# Shaping an antibody against YlbF

A tyrosine on one of the target's helices meets four loops of the starting antibody at once. That target is the cell fate regulator YlbF from Anaerobranca, possibly just one domain of it, and the binder is an antibody Fv. All structures and binding changes here are computer predictions, not laboratory measurements.

Target sequence: MNIYDKAYELAKSLKELPEYKEYQRLAEIIKKDSNTLEILLDFRKKNYEIQKMQLAGKTVDPKKIEEGKKLYEIIKLNKYANDFLAMEYRLGKIILDLQRILGESIKMEFPVEDITH

Starting antibody: VH: QVQLQQSGPGLVKPSQTLSLTCGISGDLSHIRYGEWNWLRQSPSRGLEWLGRTYMSSSGKNDYAVSMKSRITINPDTSRNQFSLQLNSVTPEDTAVYYCARNGDLGDISSRDAIEVWGRGTLVTVSS VL: QSVLTQPPSASGTPGQRVTISCSGSSSYFFLMMVNWYQQVPGKPPKLLIYYNNERASGVSDRFSGSKSGTSASLAISGLQSEDEADYYCEAGGLYTQKPVFGGGTKLTVL

Predicted starting complex, target first:
Amino acid sequence: MNIYDKAYELAKSLKELPEYKEYQRLAEIIKKDSNTLEILLDFRKKNYEIQKMQLAGKTVDPKKIEEGKKLYEIIKLNKYANDFLAMEYRLGKIILDLQRILGESIKMEFPVEDITH
Amino acid sequence: QVQLQQSGPGLVKPSQTLSLTCGISGDLSHIRYGEWNWLRQSPSRGLEWLGRTYMSSSGKNDYAVSMKSRITINPDTSRNQFSLQLNSVTPEDTAVYYCARNGDLGDISSRDAIEVWGRGTLVTVSS
Amino acid sequence: QSVLTQPPSASGTPGQRVTISCSGSSSYFFLMMVNWYQQVPGKPPKLLIYYNNERASGVSDRFSGSKSGTSASLAISGLQSEDEADYYCEAGGLYTQKPVFGGGTKLTVL
Repeated sequence: MNIYDKAYELAKSLKELPEYKEYQRLAEIIKKDSNTLEILLDFRKKNYEIQKMQLAGKTVDPKKIEEGKKLYEIIKLNKYANDFLAMEYRLGKIILDLQRILGESIKMEFPVEDITH
Repeated sequence: QVQLQQSGPGLVKPSQTLSLTCGISGDLSHIRYGEWNWLRQSPSRGLEWLGRTYMSSSGKNDYAVSMKSRITINPDTSRNQFSLQLNSVTPEDTAVYYCARNGDLGDISSRDAIEVWGRGTLVTVSS
Repeated sequence: QSVLTQPPSASGTPGQRVTISCSGSSSYFFLMMVNWYQQVPGKPPKLLIYYNNERASGVSDRFSGSKSGTSASLAISGLQSEDEADYYCEAGGLYTQKPVFGGGTKLTVL
């Protein structure tokens, strides 16, 4: 079995996770409410931008943070949107775990100890 | 489920190295995918997370920023244990030390939380 | 100072509902998930609530958690004498993943 076959097996296993199934179920419910969908998509975009800056070690614009907080308070009043974000967070943790496992297993550093004169 | 057994000296002199070991027993099937933590608790600073190992051969660990210069966590996958070394201790390091594991991979899991705790080991730093 | 602020003490009488707050000073708190722990004297902490509002296995439904963009709350309904303990909140972000604990709240059951 080659590396890509194994990757598809992993993807299949990810689709069987309770978190993924609930995420998809909630997505279908939310798509039927265009107002909720628009607010949720705006929050996810701001959340992504904020997290990107955090990973880069940069300070995020306080106005963007305040906008995110306001959207969060609106979203938590909608049970489906709130639950969707909770499942997305849980899936994100699993994806980060997989990235760590792969990064720790494969070292792509240039060895220098064999250079002699 | 896993059980955690802590061992190590309860008295350490100032400027020496505090050294503790946490043994892991029970269901070891997910040991290499777990998040294995050291924490401590004192009356003055409360509960503090010190660091975490993933019990992997790569040796990549996470450490609290405040401890990074003095702390080492050593996984030993062959013995199903992980150790804590804290260098250059002072009386401020007197605390109950805990080893702990985050929630496991299960049904909807508590993987972001610290679920299994050792009993704790009081370590006193005094001359 | 701790990033998470809890009142140092709380009290109630049996049967009452008590809440314990946890205020995040980080401007990123709304992106974090909060866990709650109970600690009976002489014992290690025990996980009560994770992911803001999920009860750990075996935890009574008298315990509930909630979170806003700036604070979190643990509620204990039908207060019982065995609920007398210390309670800690803990938070971490998905990408920062370095747990920070609140200072703890000593709950006294009168």

Numbering runs sequentially along each chain. Antibody residues are labelled heavy or light, and all others belong to the target. Each mutant is built from the current lead and compared with it.

## The charged patch and the surface around Tyr89

Problem: Heavy Glu35 forms a salt bridge with Lys93, near the like-charged Asp97, and light Ser27 touches Ile65. What follows from heavy Glu35 to Asp with light Ser27 to Thr?

Solution: Predicted binding is weaker, so the starting design stays. Heavy Asp35 pairs with Arg100, heavy Asp112 takes over Lys93, and light Thr27 still touches Ile65. The reshuffled charges may fit less well, but neither mutation is isolated.

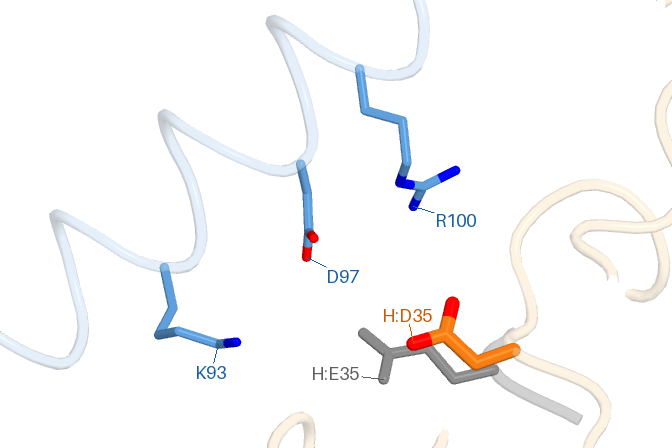
Heavy Glu35 to Asp near Lys93, Asp97 and Arg100, with the old side chain gray, the new one orange and target residues blue. Each close-up shows one of several predicted models, with close polar atoms joined by dashes; the text follows the consensus of the predictions, so the two can differ.

Problem: Heavy Tyr33 rests on Ile101, and light Tyr51 on Tyr89 and Arg90. How does heavy Tyr33 to Phe with light Tyr51 to Trp fare?

Solution: This mutant is predicted to bind far more weakly and is dropped. It has no reliable modelled placement, so contacts cannot show whether the lost hydroxyl or the larger ring matters.

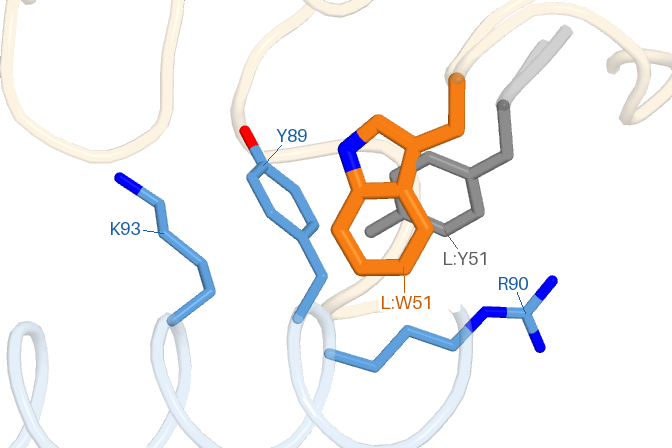
Light Tyr51 to Trp beside Tyr89, Arg90 and Lys93.

Problem: Light Leu94 lies against Tyr89, Gly92, Lys93 and Leu96. What does light Leu94 to Arg do?

Solution: It is set aside, with weaker predicted binding. The arginine keeps only Tyr89, through packing and a backbone hydrogen bond. A positive charge probably suits neither the greasy Leu96 nor the positive Lys93.

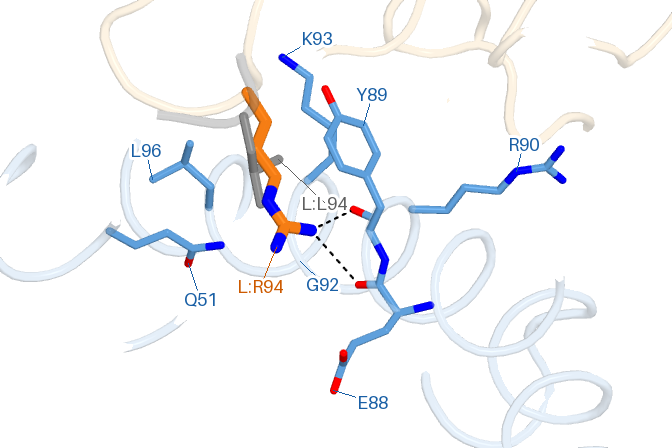
Light Leu94 to Arg among Tyr89, Gly92, Lys93 and Leu96.

Problem: Light Glu54 forms a salt bridge with Arg90, while light Tyr95 touches Gln51, Leu55 and Leu96. What about light Glu54 to Tyr with light Tyr95 to Asn?

Solution: The pair is predicted to bind more tightly and becomes the current lead. Light Tyr54 hydrogen-bonds to Asp83 and covers Ala86 and Met87, light Asn95 gives up Leu96, and light Tyr51 shifts from Arg90 to Ala86. The new ring's packing may outweigh the lost salt bridge, though the credit belongs to the pair.

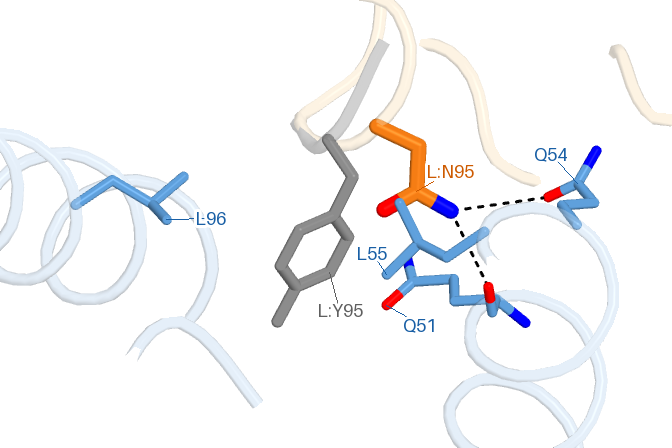
Light Tyr95 to Asn near Gln51, Gln54, Leu55 and Leu96.

Problem: Heavy Gly106 only grazes Glu19. What comes of heavy Gly106 to Leu?

Solution: Predicted binding weakens, and the leucine is not kept. It finds no lasting partner, and light Tyr51 slips back from Ala86 to Arg90. The heavy loop may need glycine's flexibility.

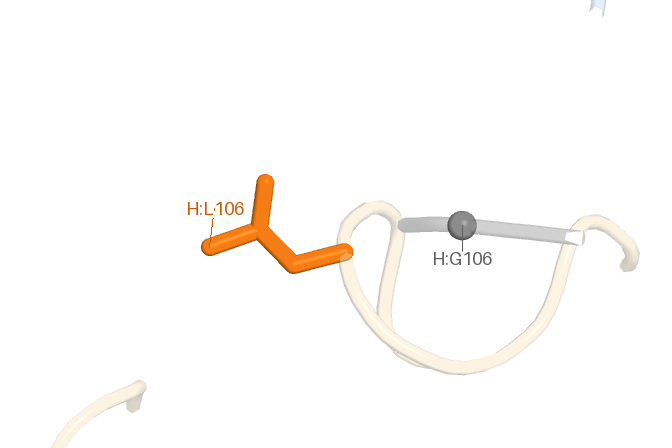
Heavy Gly106 to Leu, with no target residue near enough to draw.

Problem: Light Tyr51 now sits against Ala86 and Tyr89. How does light Tyr51 to Met compare?

Solution: Predicted binding is stronger, making this the current lead. The methionine packs against Arg90 instead. A flexible chain may fit along the arginine's hydrocarbon stem better than a ring, although contacts alone do not explain the gain.

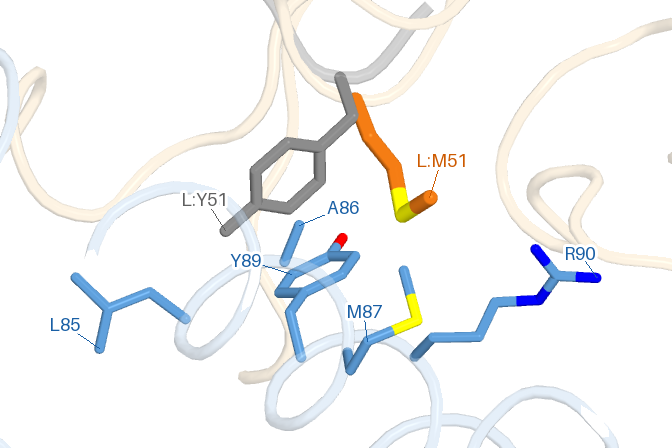
Light Tyr51 to Met near Ala86, Tyr89 and Arg90.

## The first light loop and the interface rim

Problem: Light Phe30 nestles among Phe43, Gly68, Lys69 and Tyr72. What happens with light Phe30 to Met?

Solution: The mutant is discarded, as predicted binding is much weaker. No trustworthy complex emerges. Methionine is hydrophobic too, but perhaps cannot replace a flat ring between two aromatic neighbours.

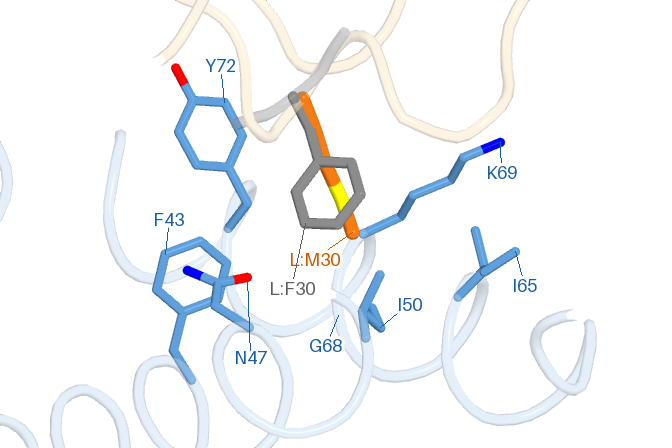
Light Phe30 to Met among Phe43, Gly68, Lys69 and Tyr72.

Problem: Heavy Asp104 has no consistent target contact. What is the effect of heavy Asp104 to Arg?

Solution: Predicted binding is about the same, and the current lead stands. The arginine also lacks a partner, which probably explains why reversing the charge matters little. Elsewhere, heavy Ile108 gains Glu19 and light Tyr54 loses Met87.

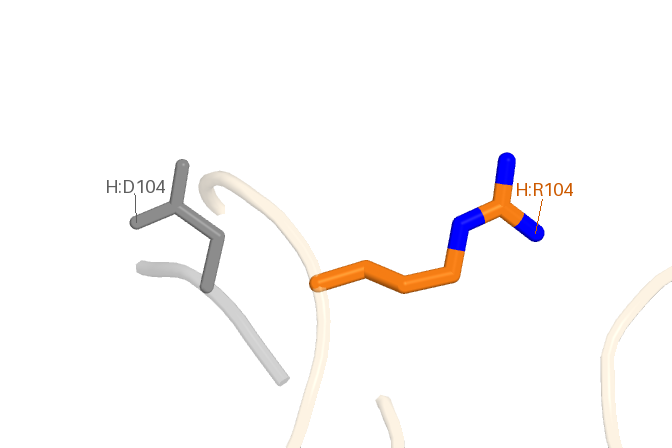
Heavy Asp104 to Arg, with no target residue within drawing range.

Problem: Light Phe30 still occupies the pocket by Phe43 and Tyr72. How does light Phe30 to Val do?

Solution: It is predicted to bind far more weakly and is left behind. The model cannot place this mutant with confidence. Valine is presumably too short to span the pocket.

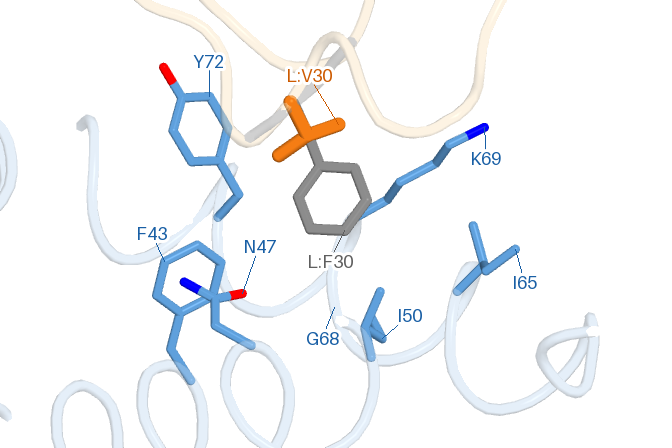
Light Phe30 to Val, laid onto the earlier design's pose near Phe43 and Tyr72.

Problem: Light Ser27 brushes Ile65 and Lys69, while light Tyr28 covers Ile50, Gln54, Val60 and Ile65. What results from light Ser27 to Tyr with light Tyr28 to Leu?

Solution: Much weaker predicted binding rules out the pair. Light Tyr27 reaches Ile65, but light Leu28 retains only Gln54. Uncovering Ile50 and Val60 is a plausible cause, though neither mutation is tested alone.

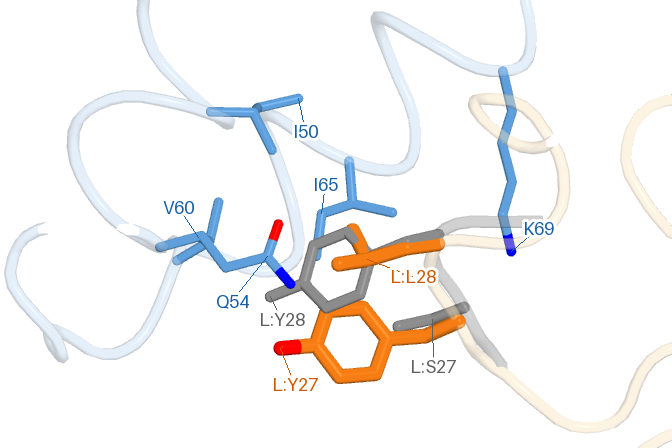
Light Ser27 to Tyr and light Tyr28 to Leu near Ile50, Gln54, Val60 and Ile65.

Problem: Light Leu31 touches Asn47 and Ile50. Where does light Leu31 to Phe lead?

Solution: The mutant is predicted to bind more weakly, so leucine stays. The ring keeps both partners and adds Gln51, so the contacts do not account for the decline. Its bulk may crowd the loop.

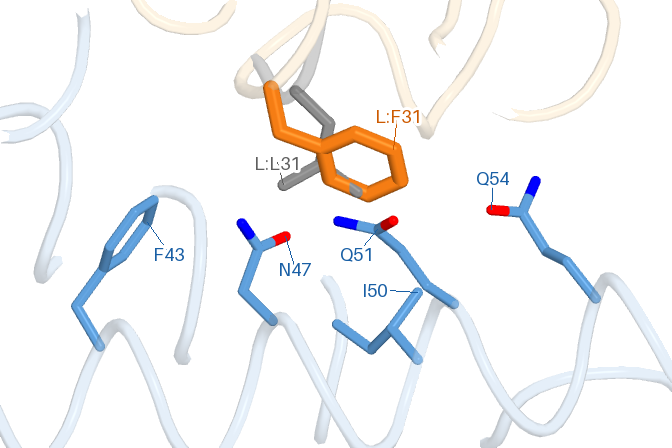
Light Leu31 to Phe beside Asn47, Ile50 and Gln51.

Problem: Light Phe30 bridges Phe43 and Tyr72 over Gly68 and Lys69. What about light Phe30 to Ile?

Solution: Predicted binding is far weaker, and phenylalanine remains. Isoleucine keeps Gly68 and Lys69 but misses both aromatic residues, and light Tyr28 loses Ile65. Together with methionine and valine, this suggests that the pocket needs a ring's shape and reach.

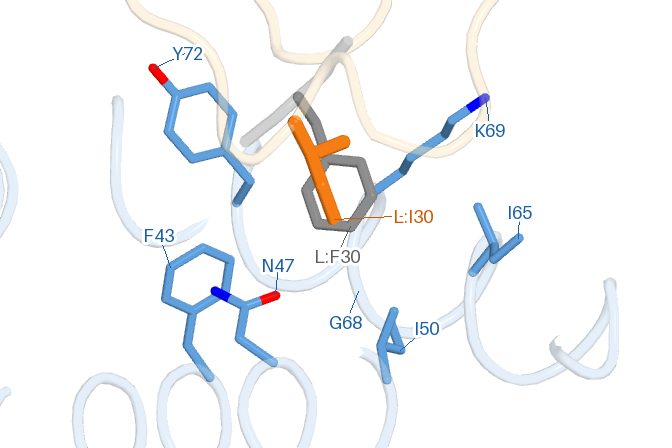
Light Phe30 to Ile among Phe43, Gly68, Lys69 and Tyr72.

## The third light loop and the heavy chain's contacts

Problem: Light Asn95 now just skims Gln51 and Gln54. What does light Asn95 to Asp bring?

Solution: There is little change in predicted binding, and the mutation is not adopted. The aspartate only grazes Gln54, probably too loosely for its charge to count.

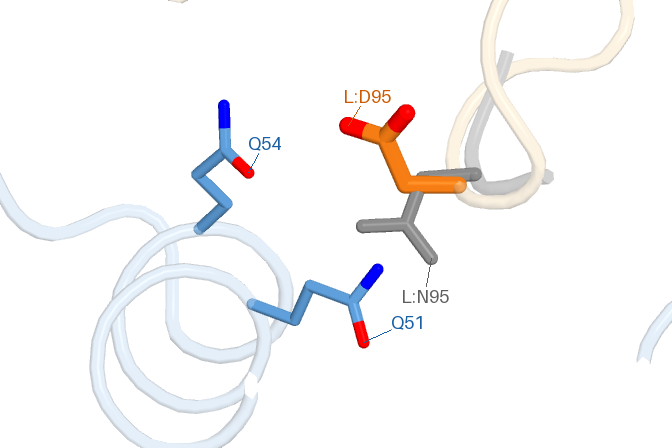
Light Asn95 to Asp near Gln51 and Gln54.

Problem: Light Gly93 hardly reaches Tyr89, while light Leu94 contacts Tyr89, Gly92, Lys93 and Leu96. How does light Gly93 to Phe with light Leu94 to Met perform?

Solution: The pair is predicted to bind about as tightly, so the current lead holds. Light Phe93 picks up Gln54, and light Met94 preserves all of leucine's partners. Unlike arginine, an uncharged, greasy replacement seems tolerated here.

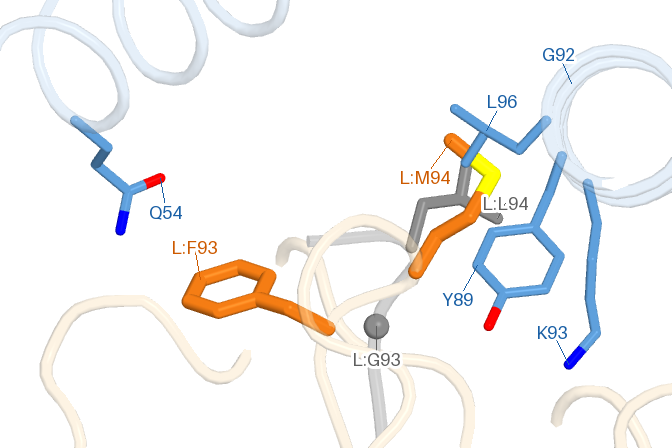
Light Gly93 to Phe and light Leu94 to Met near Gln54, Tyr89, Lys93 and Leu96.

Problem: Heavy Ser58 makes glancing contact with Glu104 and Lys107. What follows from heavy Ser58 to Asn?

Solution: Predicted binding is essentially unchanged, and serine stays. The asparagine only brushes Glu104, while light Lys67 gains a backbone hydrogen bond with Lys76. This edge position probably contributes little.

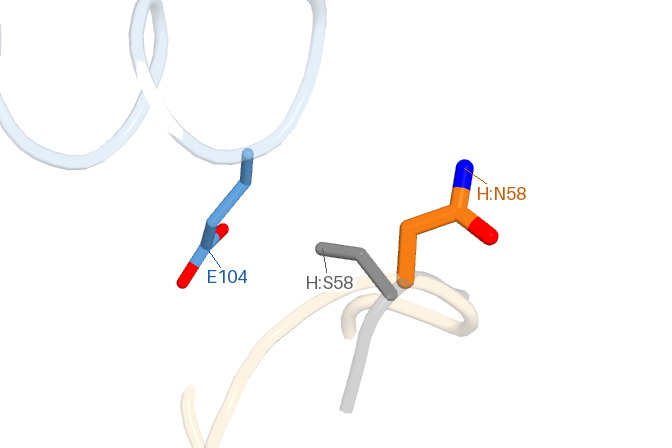
Heavy Ser58 to Asn beside Glu104.

Problem: Heavy Tyr54 leans on Arg100, and heavy Arg111 forms a salt bridge with Asp97. What happens with heavy Tyr54 to Glu and heavy Arg111 to Asn?

Solution: The pair is predicted to bind much more weakly and is dropped. Heavy Glu54 pairs with Arg100 but lies near the like-charged Glu104, and heavy Asn111 touches Lys93 instead of Asp97. Despite new packing elsewhere, heavy Ile108 loses Pro18 and Met87. Repulsion and the broken salt bridge may both contribute.

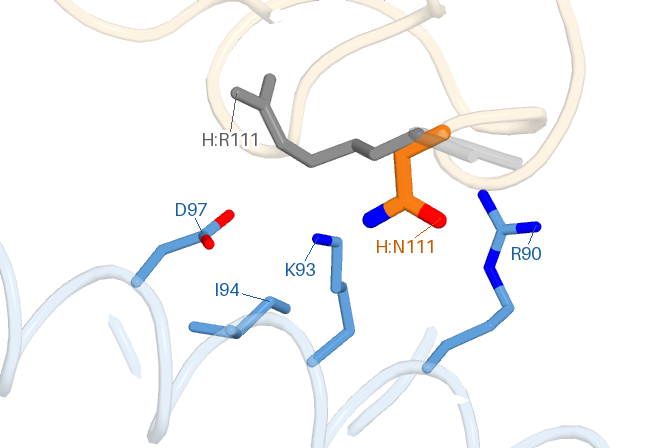
Heavy Arg111 to Asn near Arg90, Lys93, Ile94 and Asp97.

Problem: Heavy Arg111 pairs with Asp97, and light Tyr54 engages Asp83, Ala86 and Met87. How does heavy Arg111 to Lys with light Tyr54 to Glu compare?

Solution: With weaker predicted binding, it does not displace the current lead. Heavy Lys111 keeps the salt bridge, but light Glu54 has no stable partner, and heavy Ile108 loses Pro18 and Met87. The missing tyrosine is a likely factor, though the lysine may share responsibility.

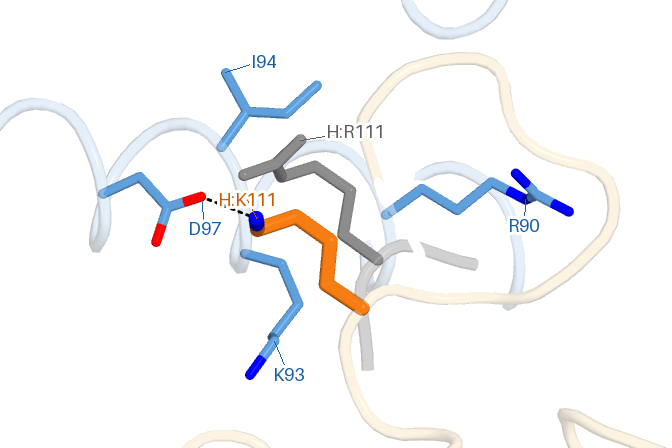
Heavy Arg111 to Lys near Arg90, Lys93, Ile94 and Asp97.

## The whole interface

The best design carries light Tyr51 to Met, light Glu54 to Tyr and light Tyr95 to Asn. It is predicted to bind far more tightly than the start, with moderate confidence in the modelled interface.

Final antibody: VH: QVQLQQSGPGLVKPSQTLSLTCGISGDLSHIRYGEWNWLRQSPSRGLEWLGRTYMSSSGKNDYAVSMKSRITINPDTSRNQFSLQLNSVTPEDTAVYYCARNGDLGDISSRDAIEVWGRGTLVTVSS VL: QSVLTQPPSASGTPGQRVTISCSGSSSYFFLMMVNWYQQVPGKPPKLLIYMNNYRASGVSDRFSGSKSGTSASLAISGLQSEDEADYYCEAGGLNTQKPVFGGGTKLTVL

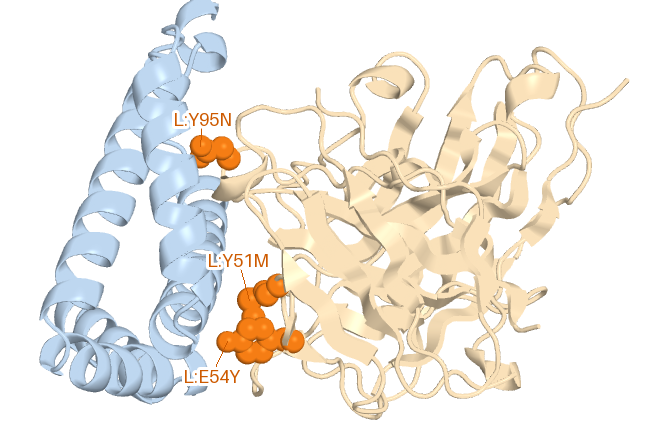
The final complex, with the target pale blue, the binder pale orange and side chains that differ from the start as orange spheres.

The predictions favor phenylalanine at light 30, between Phe43 and Tyr72, and leucine at light 31. They favor a flexible methionine at light 51 against Arg90, and an uncharged, greasy chain at light 94 by Tyr89 and Leu96. Evidence from paired mutations also supports tyrosine at light 28 over Ile50 and Val60, and at light 54 over Ala86 and Met87. It likewise supports keeping heavy Glu35 at Lys93, heavy Tyr54 at Arg100 and heavy Arg111 at Asp97.

The changes tried at light 95 in the lead, heavy 58 and heavy 104 make little predicted difference. The predictions argue against non-aromatic replacements at light 30, positive charge at light 94, and extra bulk at light 31 or heavy 106.